Designing a minibinder against ribosomal protein bS18 alanine N-acetyltransferase

The target is [ribosomal protein bS18]-alanine N-acetyltransferase from Actinomycetota, or possibly one domain of it: MIKNISVCNLKMAKELEEIENEIFTTAWPSETIKQKINNKEFKYWVYKKNDKLVAYLGVQFINDFIEILGIGVIKEYRKNGIAGELMNELLDFFNKSSYLKIILEVRESNDTAKNLYTKLGFNKISKRKNYYKNEDADIYLKEKVYV

The starting design is a minibinder of 66 residues: MEVFVFDRKTATLRLVTDEEEIEALKQQLIDVIEDESKVKSVIFLDGANYVLVSYKDGSVDVKILN

Folding the sequences together gives this model.
């Protein structure tokens, strides 16, 4: 039983904003996060270690699609499989849901993330030139496996 | 076919009702969508080179714009 991952609730929105700002220089305001979670437009999984929020995975819902907003692990906890654990929680949710595809954009240079997505069955479907400052973005897609 | 625009800055979905805006957006779908009559809706994402397509039969796809 995994005790370190939970679904983010409204009380955690400020902590999410803080960790997003620590990992990326941009973050959704906590008020926006609260509203979007309450309206079931956003969903976040969070990873806690010693009562500290150390990682997150956020998604948004667009009709039948899930778009990954971001996945982040604070530096001291990287390379411990945390991102993979968060992705597994998303995939379990996705497989039990009625959503049909997961889509994401990732920096072309982010080999660690791209390797993880490939291992999890995502496929690169396109590239967007100069989407990030002086860097292309790769677009990945995960389709639901019908059983 | 309904045409939507998703504003990534506000994470909001807007149904496009202005006929001139609809026509301009549909011009981007020429050679991307073969049979418009099979399409239920298309979602354009701000800043993206792809659209999300929902078909009347319930299937969905991601189409890359030129």
């Amino acid at each position: 039983m995994i005790k370190n991952i939970s679904v983010c609730n409204l009380k955690m929105a400020k902590e999410l904003e803080e960790i997003e700002n620590e990992i990326f220089t941009t973050a959704w305001p906590s008020e926006t996060i609260k509203q979007k979670i309450n309206n079931k437009e956003f969903k976040y999984w969070v990873y806690k270690k010693n009562d500290k929020l150390v990682a997150y995975l956020g998604v948004q819902f667009i009709n039948d699609f899930i778009e990954i907003l971001g996945i982040g692990v604070i530096k001291e906890y990287r390379k411990n499989g945390i991102a993979g654990e968060l992705m597994n929680e998303l995939l379990d949710f996705f497989n039990k849901s009625s959503y049909l595809k997961i889509i994401l954009e990732v920096r072309e240079s982010n080999d660690t993330a791209k390797n993880l997505y490939t291992k999890l069955g995502f496929n690169k479907i396109s590239k967007r030139k100069n989407y990030y400052k002086n860097e292309d973005a790769d677009i990945y897609l995960k389709e639901k496996v019908y059983v | 076919m309904e045409v939507f625009v998703f504003d990534r800055k506000t994470a909001t979905l807007r149904l496009v009702t202005d006929e001139e805006e609809i026509e301009a957006l549909k011009q981007q779908l020429i050679d991307v969508i073969e049979d418009e009559s099979k399409v239920k809706s298309v979602i354009f994402l701000d800043g993206a080179n792809y659209v999300l397509v929902s078909y009347k039969d319930g299937s969905v796809d991601v189409k890359i714009l030129n």

The site lies mostly on the target's strands, where Ile62, Phe65 and Ile103 offer a hydrophobic surface. Around them are the target's polar Gln60 and Asn63, acidic Asp64, Glu67 and Glu105, and basic Lys36 and Arg128. The binder covers this surface with its own strands and reaches further with its loops.

All structures and outcomes here are computed predictions that no experiment has verified. Each variant is made from the best binder so far, called the parent sequence.

1. Is a variant with phenylalanine 6 to tryptophan, alanine 11 to glycine and leucine 52 to arginine expected to keep, gain or lose binding? Prediction: Likely to lose a great deal, so the parent sequence stays. In the parent, binder Phe6 rests against target Gln60 and Ile62, binder Ala11 against target Phe42, and binder Leu52 against target Ile62 and Phe65. The variant cannot be placed reliably on the target. Arginine may put a charge on a hydrophobic patch, but its effect cannot be separated from the larger ring or the lost methyl group.

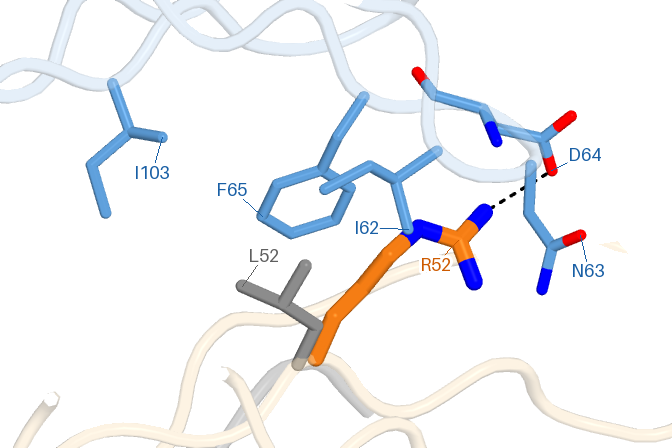
Leucine 52 to arginine, with the old side chain in gray, the new one in orange, and target residues including Ile62, Phe65 and Ile103 in blue. Dashes in these pictures mark polar contacts in a single prediction; only those that persist from model to model count as bonds in the text.

2. How would serine 54 to arginine and valine 60 to leucine change the interaction with the target? Prediction: They would weaken it, and neither is kept. Binder Ser54 only brushes target Asp64, while binder Val60 sits among target Asp64, Phe65, Leu100 and Lys101. No dependable bound structure emerges for the variant. Arginine could in principle pair with the aspartate, but enlarging both side chains may crowd this corner.

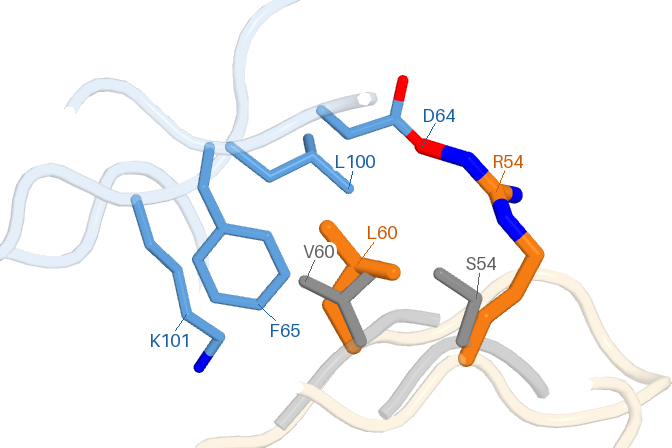
Valine 60 to leucine and serine 54 to arginine, with target Asp64, Phe65, Leu100 and Lys101.

3. Any binding penalty from alanine 11 to glutamine and serine 41 to glutamate? Prediction: Yes, a penalty, and both are dropped. On the binder's second strand, Ala11 lies against target Phe42 and hydrogen bonds through its backbone to target Lys36. Binder Ser41 just grazes target Asn63. The variant's placement is uncertain, though one possibility is that glutamine is too long for a spot where the backbone comes so close.

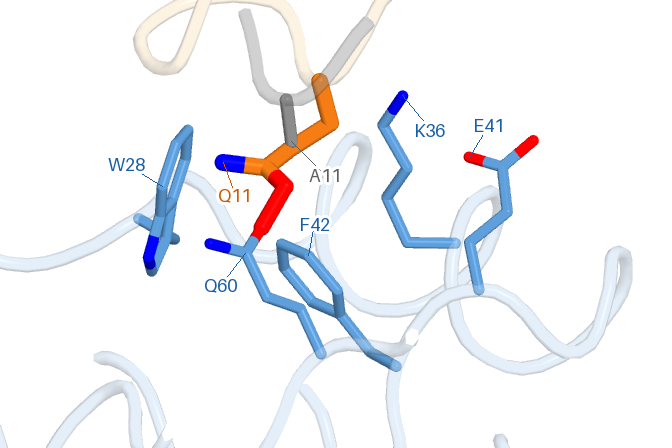
Alanine 11 to glutamine, near target Trp28, Lys36 and Phe42.

4. Should we expect leucine 45 to asparagine, alanine 48 to glutamine and aspartate 61 to valine to preserve, raise or lower binding? Prediction: Likely to lower it, so the parent sequence stands. The original contacts are all light: binder Leu45 with target Ile62 and Glu67, binder Ala48 with target Glu105 and Arg128, and binder Asp61 with target Phe65 and Lys101. The variant has no trustworthy bound position, and such faint contacts do not explain the loss.

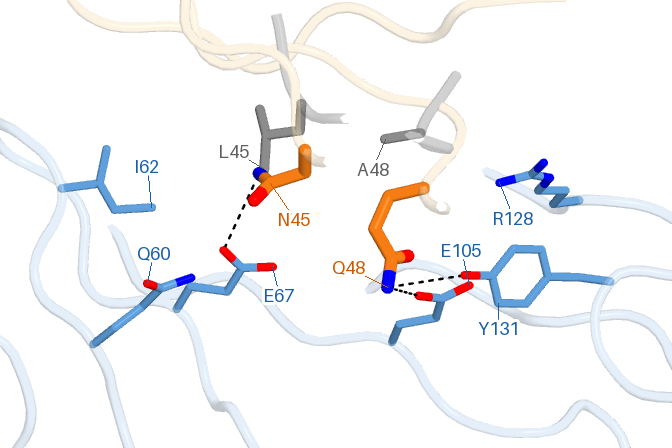
Alanine 48 to glutamine and leucine 45 to asparagine, near target Ile62, Glu67, Glu105 and Arg128.

5. What would alanine 11 to aspartate, glycine 47 to valine and tyrosine 50 to threonine do to the interaction? Prediction: They would weaken it greatly, and none is retained. On the binder's fourth strand, Tyr50 covers target Ile103 and Ile139 and hydrogen bonds to target Glu105. The backbones of binder Ala11 and Gly47 bond to target Lys36 and Arg128, respectively. How the variant would sit is unclear. Threonine is probably too short to do both of tyrosine's jobs, though a charge beside target Phe42 or a less flexible binder loop could also contribute.

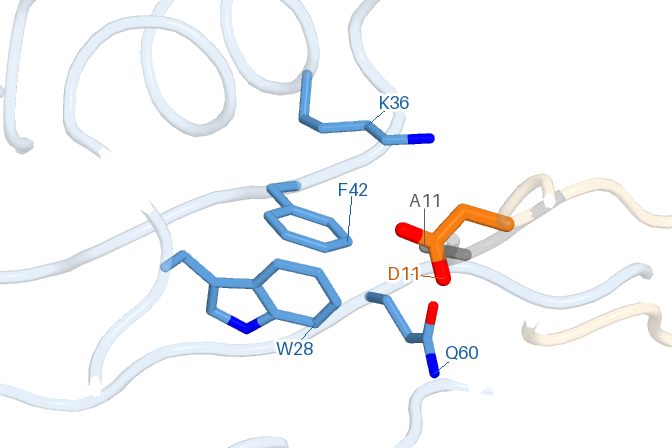
Alanine 11 to aspartate, with target Trp28, Lys36, Phe42 and Gln60.

6. Any binding penalty from valine 5 to leucine and valine 60 to alanine? Prediction: None; it's a bonus, and both mutations enter the parent sequence. Binder position 5 has no lasting contact before or after. On the binder's fifth strand, Ala60 still meets target Phe65 and Leu100 but gives up valine's packing against target Asp64 and Lys101. Binder Ser54 gains a hydrogen bond to target Asp64, while binder Arg8 loses one to target Tyr131. The smaller side chain may let this edge settle closer, although an effect of Leu5 within the binder cannot be excluded.

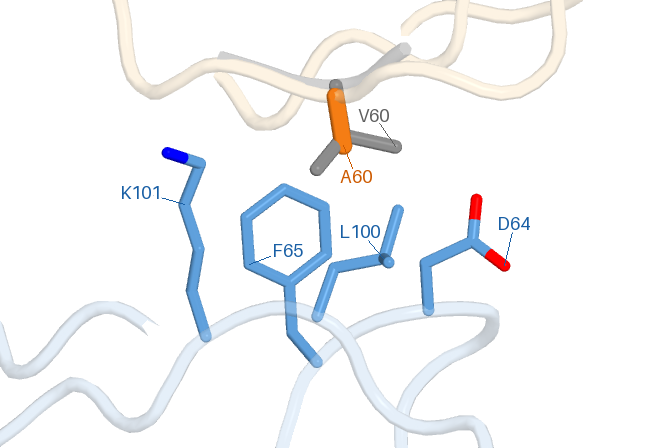
Valine 60 to alanine, with target Asp64, Phe65, Leu100 and Lys101.

7. Is the variant with asparagine 49 to glycine and serine 54 to glutamine likely to keep, gain or lose binding? Prediction: Likely to lose binding, so it is set aside. Asn49, in a binder loop, hydrogen bonds to the backbone of target Lys127, whereas glycine merely skims target Arg128. Binder Gln54 preserves the bond to target Asp64. Losing the asparagine may be what costs, despite added hydrogen bonds from binder Arg8 to target Tyr131 and from the backbone of binder Ala48 to target Arg128, but neither mutation is tested alone.

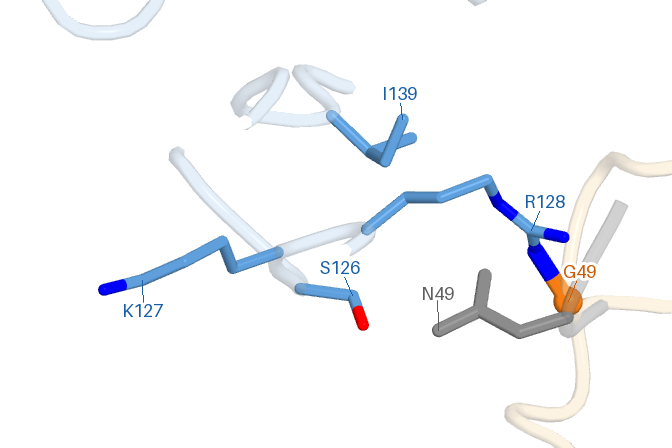
Asparagine 49 to glycine, with target Ser126, Lys127, Arg128 and Ile139.

8. How would phenylalanine 6 to histidine and leucine 13 to methionine change the interaction? Prediction: They likely wouldn't change it, and the parent sequence stays. Binder His6 still lies against target Ile62 and now hydrogen bonds to target Gln60, perhaps an even trade of hydrophobic surface for a polar bond. Binder Met13 only brushes target Ile62 and Asn63. Elsewhere, binder Arg8 bonds to target Tyr131 and binder Ala60 meets target Asp64, with no net benefit.

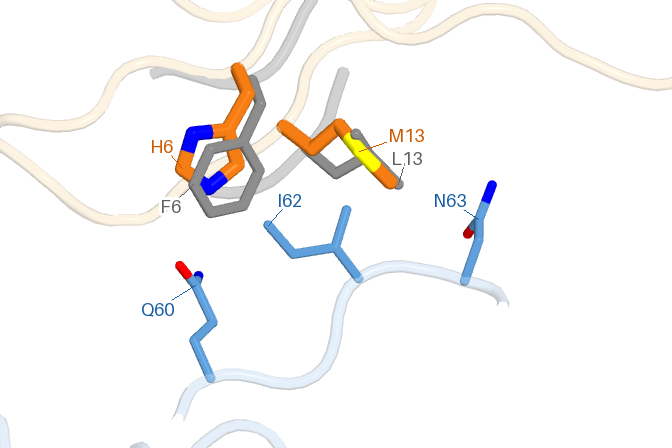
Phenylalanine 6 to histidine and leucine 13 to methionine, with target Gln60, Ile62 and Asn63.

9. Any cost to binding from leucine 13 to methionine, aspartate 46 to serine and aspartate 61 to glutamate? Prediction: None; it's a gain, and all three are carried forward. Binder Met13 adds a faint contact with target Ile62, binder Ser46 loses aspartate's faint contact with target Arg128, and binder Glu61 grazes target Phe65 and Lys101 as aspartate does. These small differences do not account for the improvement or single out a mutation.

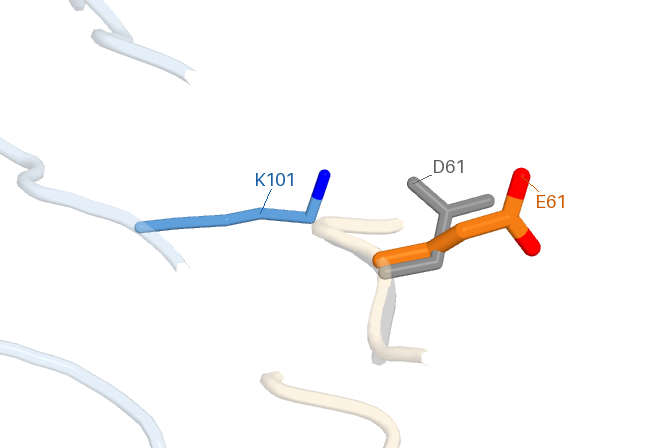
Aspartate 61 to glutamate, with target Lys101.

10. Would binding hold, rise or fall with serine 41 to glutamate, isoleucine 43 to glutamate and glycine 47 to serine? Prediction: Likely to fall sharply, so none is kept. On the binder's third strand, Ile43 presses against target Ile62 and Asn63, while binder Ser41 and Gly47 lightly touch target Asn63 and Arg128, respectively. The variant finds no convincing position. A carboxylate facing target Ile62 is a plausible cause, though the other mutations may share the blame.

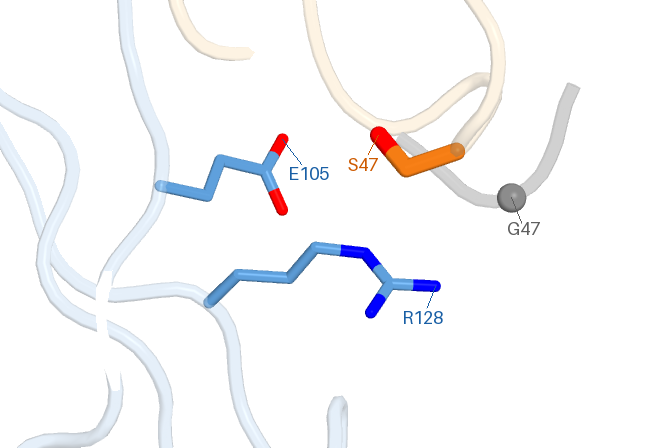
Glycine 47 to serine, laid onto the parent's pose, with target Glu105 and Arg128.

11. How would phenylalanine 6 to tryptophan and glutamate 61 to tyrosine alter the interaction? Prediction: They would weaken it, leaving the parent sequence in place. Binder Trp6 keeps contact with target Gln60 but leaves target Ile62 for target Phe42, which binder Ala11 no longer rests against. Binder Arg8 loses its salt bridges to target Glu67 and Glu105, turning to target Trp28 and the backbone of target Leu69. Binder Tyr61 stays peripheral, so the bulky tryptophan seems the likelier source of this rearrangement.

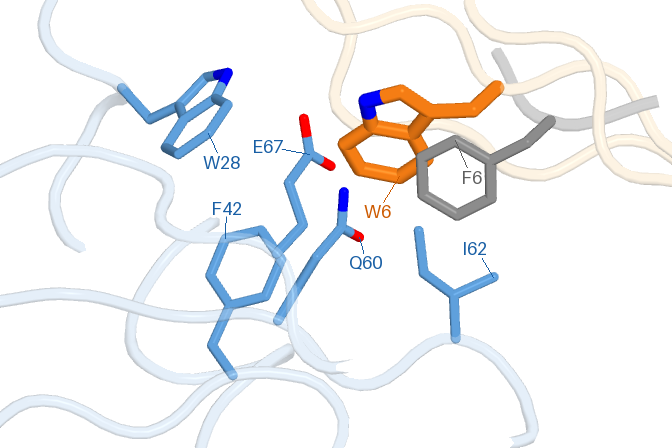
Phenylalanine 6 to tryptophan, with target Trp28, Phe42, Gln60, Ile62 and Glu67.

12. Any binding penalty from threonine 10 to tryptophan and glycine 58 to asparagine? Prediction: Yes, a penalty, and neither is adopted. Before and after, binder loop position 10 only skims target Trp28 and Lys36, and binder position 58 only skims target Leu100. The large ring gains no firm packing, and the contacts leave the loss unexplained.

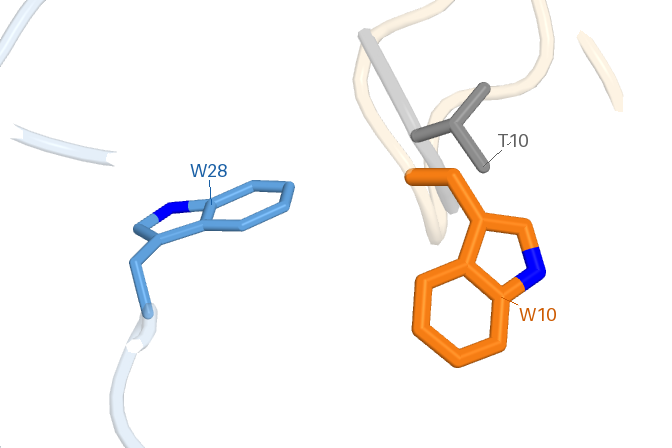
Threonine 10 to tryptophan, with target Trp28.

13. Is a variant with isoleucine 43 to valine and serine 59 to threonine expected to keep, gain or lose binding? Prediction: Likely to gain binding, and it becomes the parent sequence. Binder Val43 holds on to target Ile62 but no longer presses on target Asn63, which now hydrogen bonds to binder Ser41. Trimming a carbon may make room for that bond. Binder Thr59 grazes target Leu100 just as serine does, yet threonine favors strands and could also help.

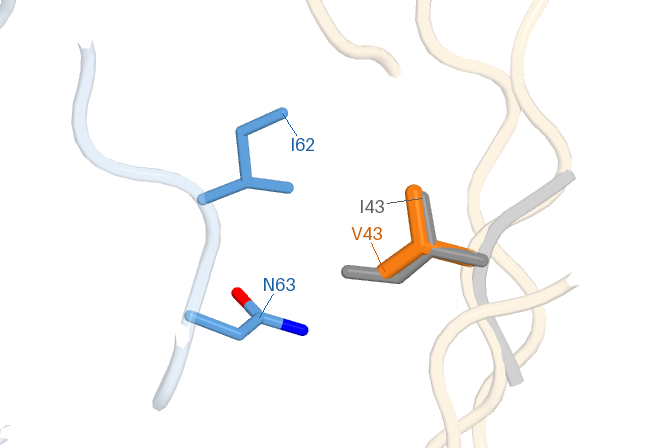
Isoleucine 43 to valine, with target Ile62 and Asn63.

14. What would valine 3 to isoleucine and phenylalanine 6 to histidine do to the interaction? Prediction: They would likely leave it much the same, and neither is kept. Binder position 3 makes no persistent contact with either side chain. On the same strand, binder His6 again hydrogen bonds to target Gln60 while its flat ring covers target Ile62.

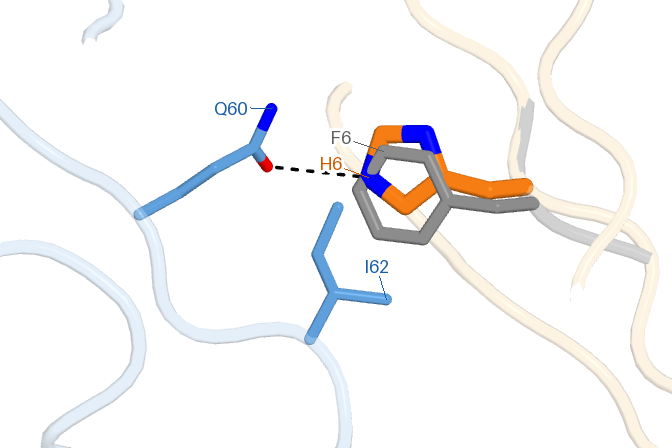
Phenylalanine 6 to histidine, with target Gln60 and Ile62.

15. Any binding penalty from phenylalanine 6 to histidine and glutamate 20 to alanine? Prediction: None, and no bonus either, so the parent sequence stays. Binder His6 repeats its contacts with target Gln60 and Ile62. Position 20, on the binder's helix, does not steadily engage the target, which may be why removing its charge matters little.

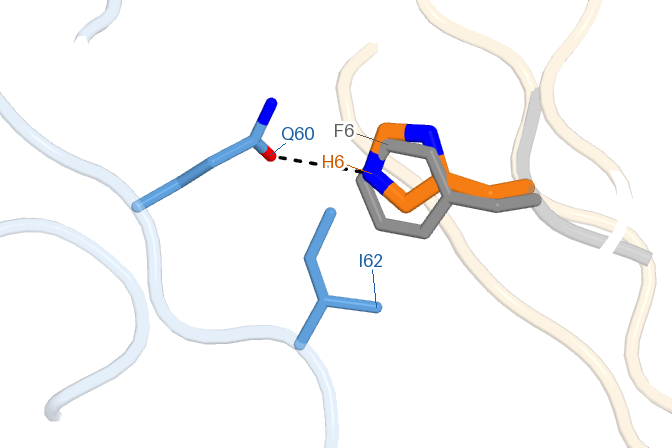
Phenylalanine 6 to histidine, beside target Gln60 and Ile62.

16. Should binding hold, rise or fall with phenylalanine 6 to histidine and glutamine 28 to arginine? Prediction: Likely to hold, and the parent sequence is retained. Arg28, on the binder's helix, finds no stable partner on the target, and neither does the glutamine it replaces. Binder His6 once more bonds to target Gln60 and lies against target Ile62, suggesting that histidine and phenylalanine are interchangeable here.

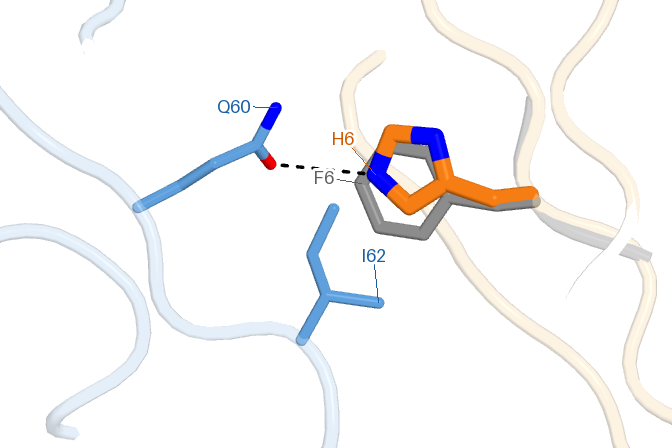
Phenylalanine 6 to histidine, shown with target Gln60 and Ile62.

The best design combines the mutations of variants 6, 9 and 13. It is placed confidently on the target and is predicted to bind far better than the starting design: MEVFLFDRKTATMRLVTDEEEIEALKQQLIDVIEDESKVKSVVFLSGANYVLVSYKDGTAEVKILN

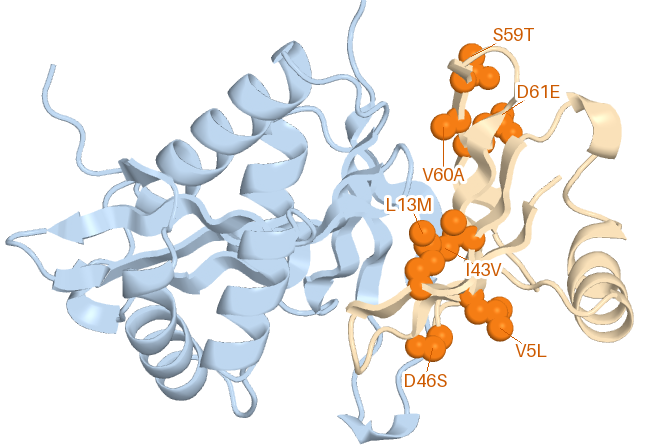
The whole final complex, with the target in pale blue, the binder in pale orange and the side chains that differ from the start as orange spheres.

What does this target want from a binder? The predictions favor strands with closely fitting hydrophobic side chains. Binder Phe6, Val43 and Leu52 gather around target Ile62, and binder Leu52, Ala60 and Val62 around target Phe65. Binder Tyr50 supplies a ring for target Ile103 and Ile139 and a hydroxyl for target Glu105. Binder position 6 suits a single ring, either phenylalanine or histidine, while positions 11 and 60 suit alanine, with their backbones bonding to target Lys36 and Lys101, respectively.

Around this core, the favored design has binder Arg8 pairing with target Glu67 and Glu105. Short polar side chains add hydrogen bonds: binder Ser41 to target Asn63, binder Ser54 to target Asp64, and binder Asn49 to the backbone of target Lys127.

The predictions argue against charges at binder positions 41, 43 and 52, tryptophan at 6, longer side chains at 11, 54 and 60, and replacing Gly47, Asn49 or Tyr50. Each of these cautions is an inference from variants that carry several mutations at once.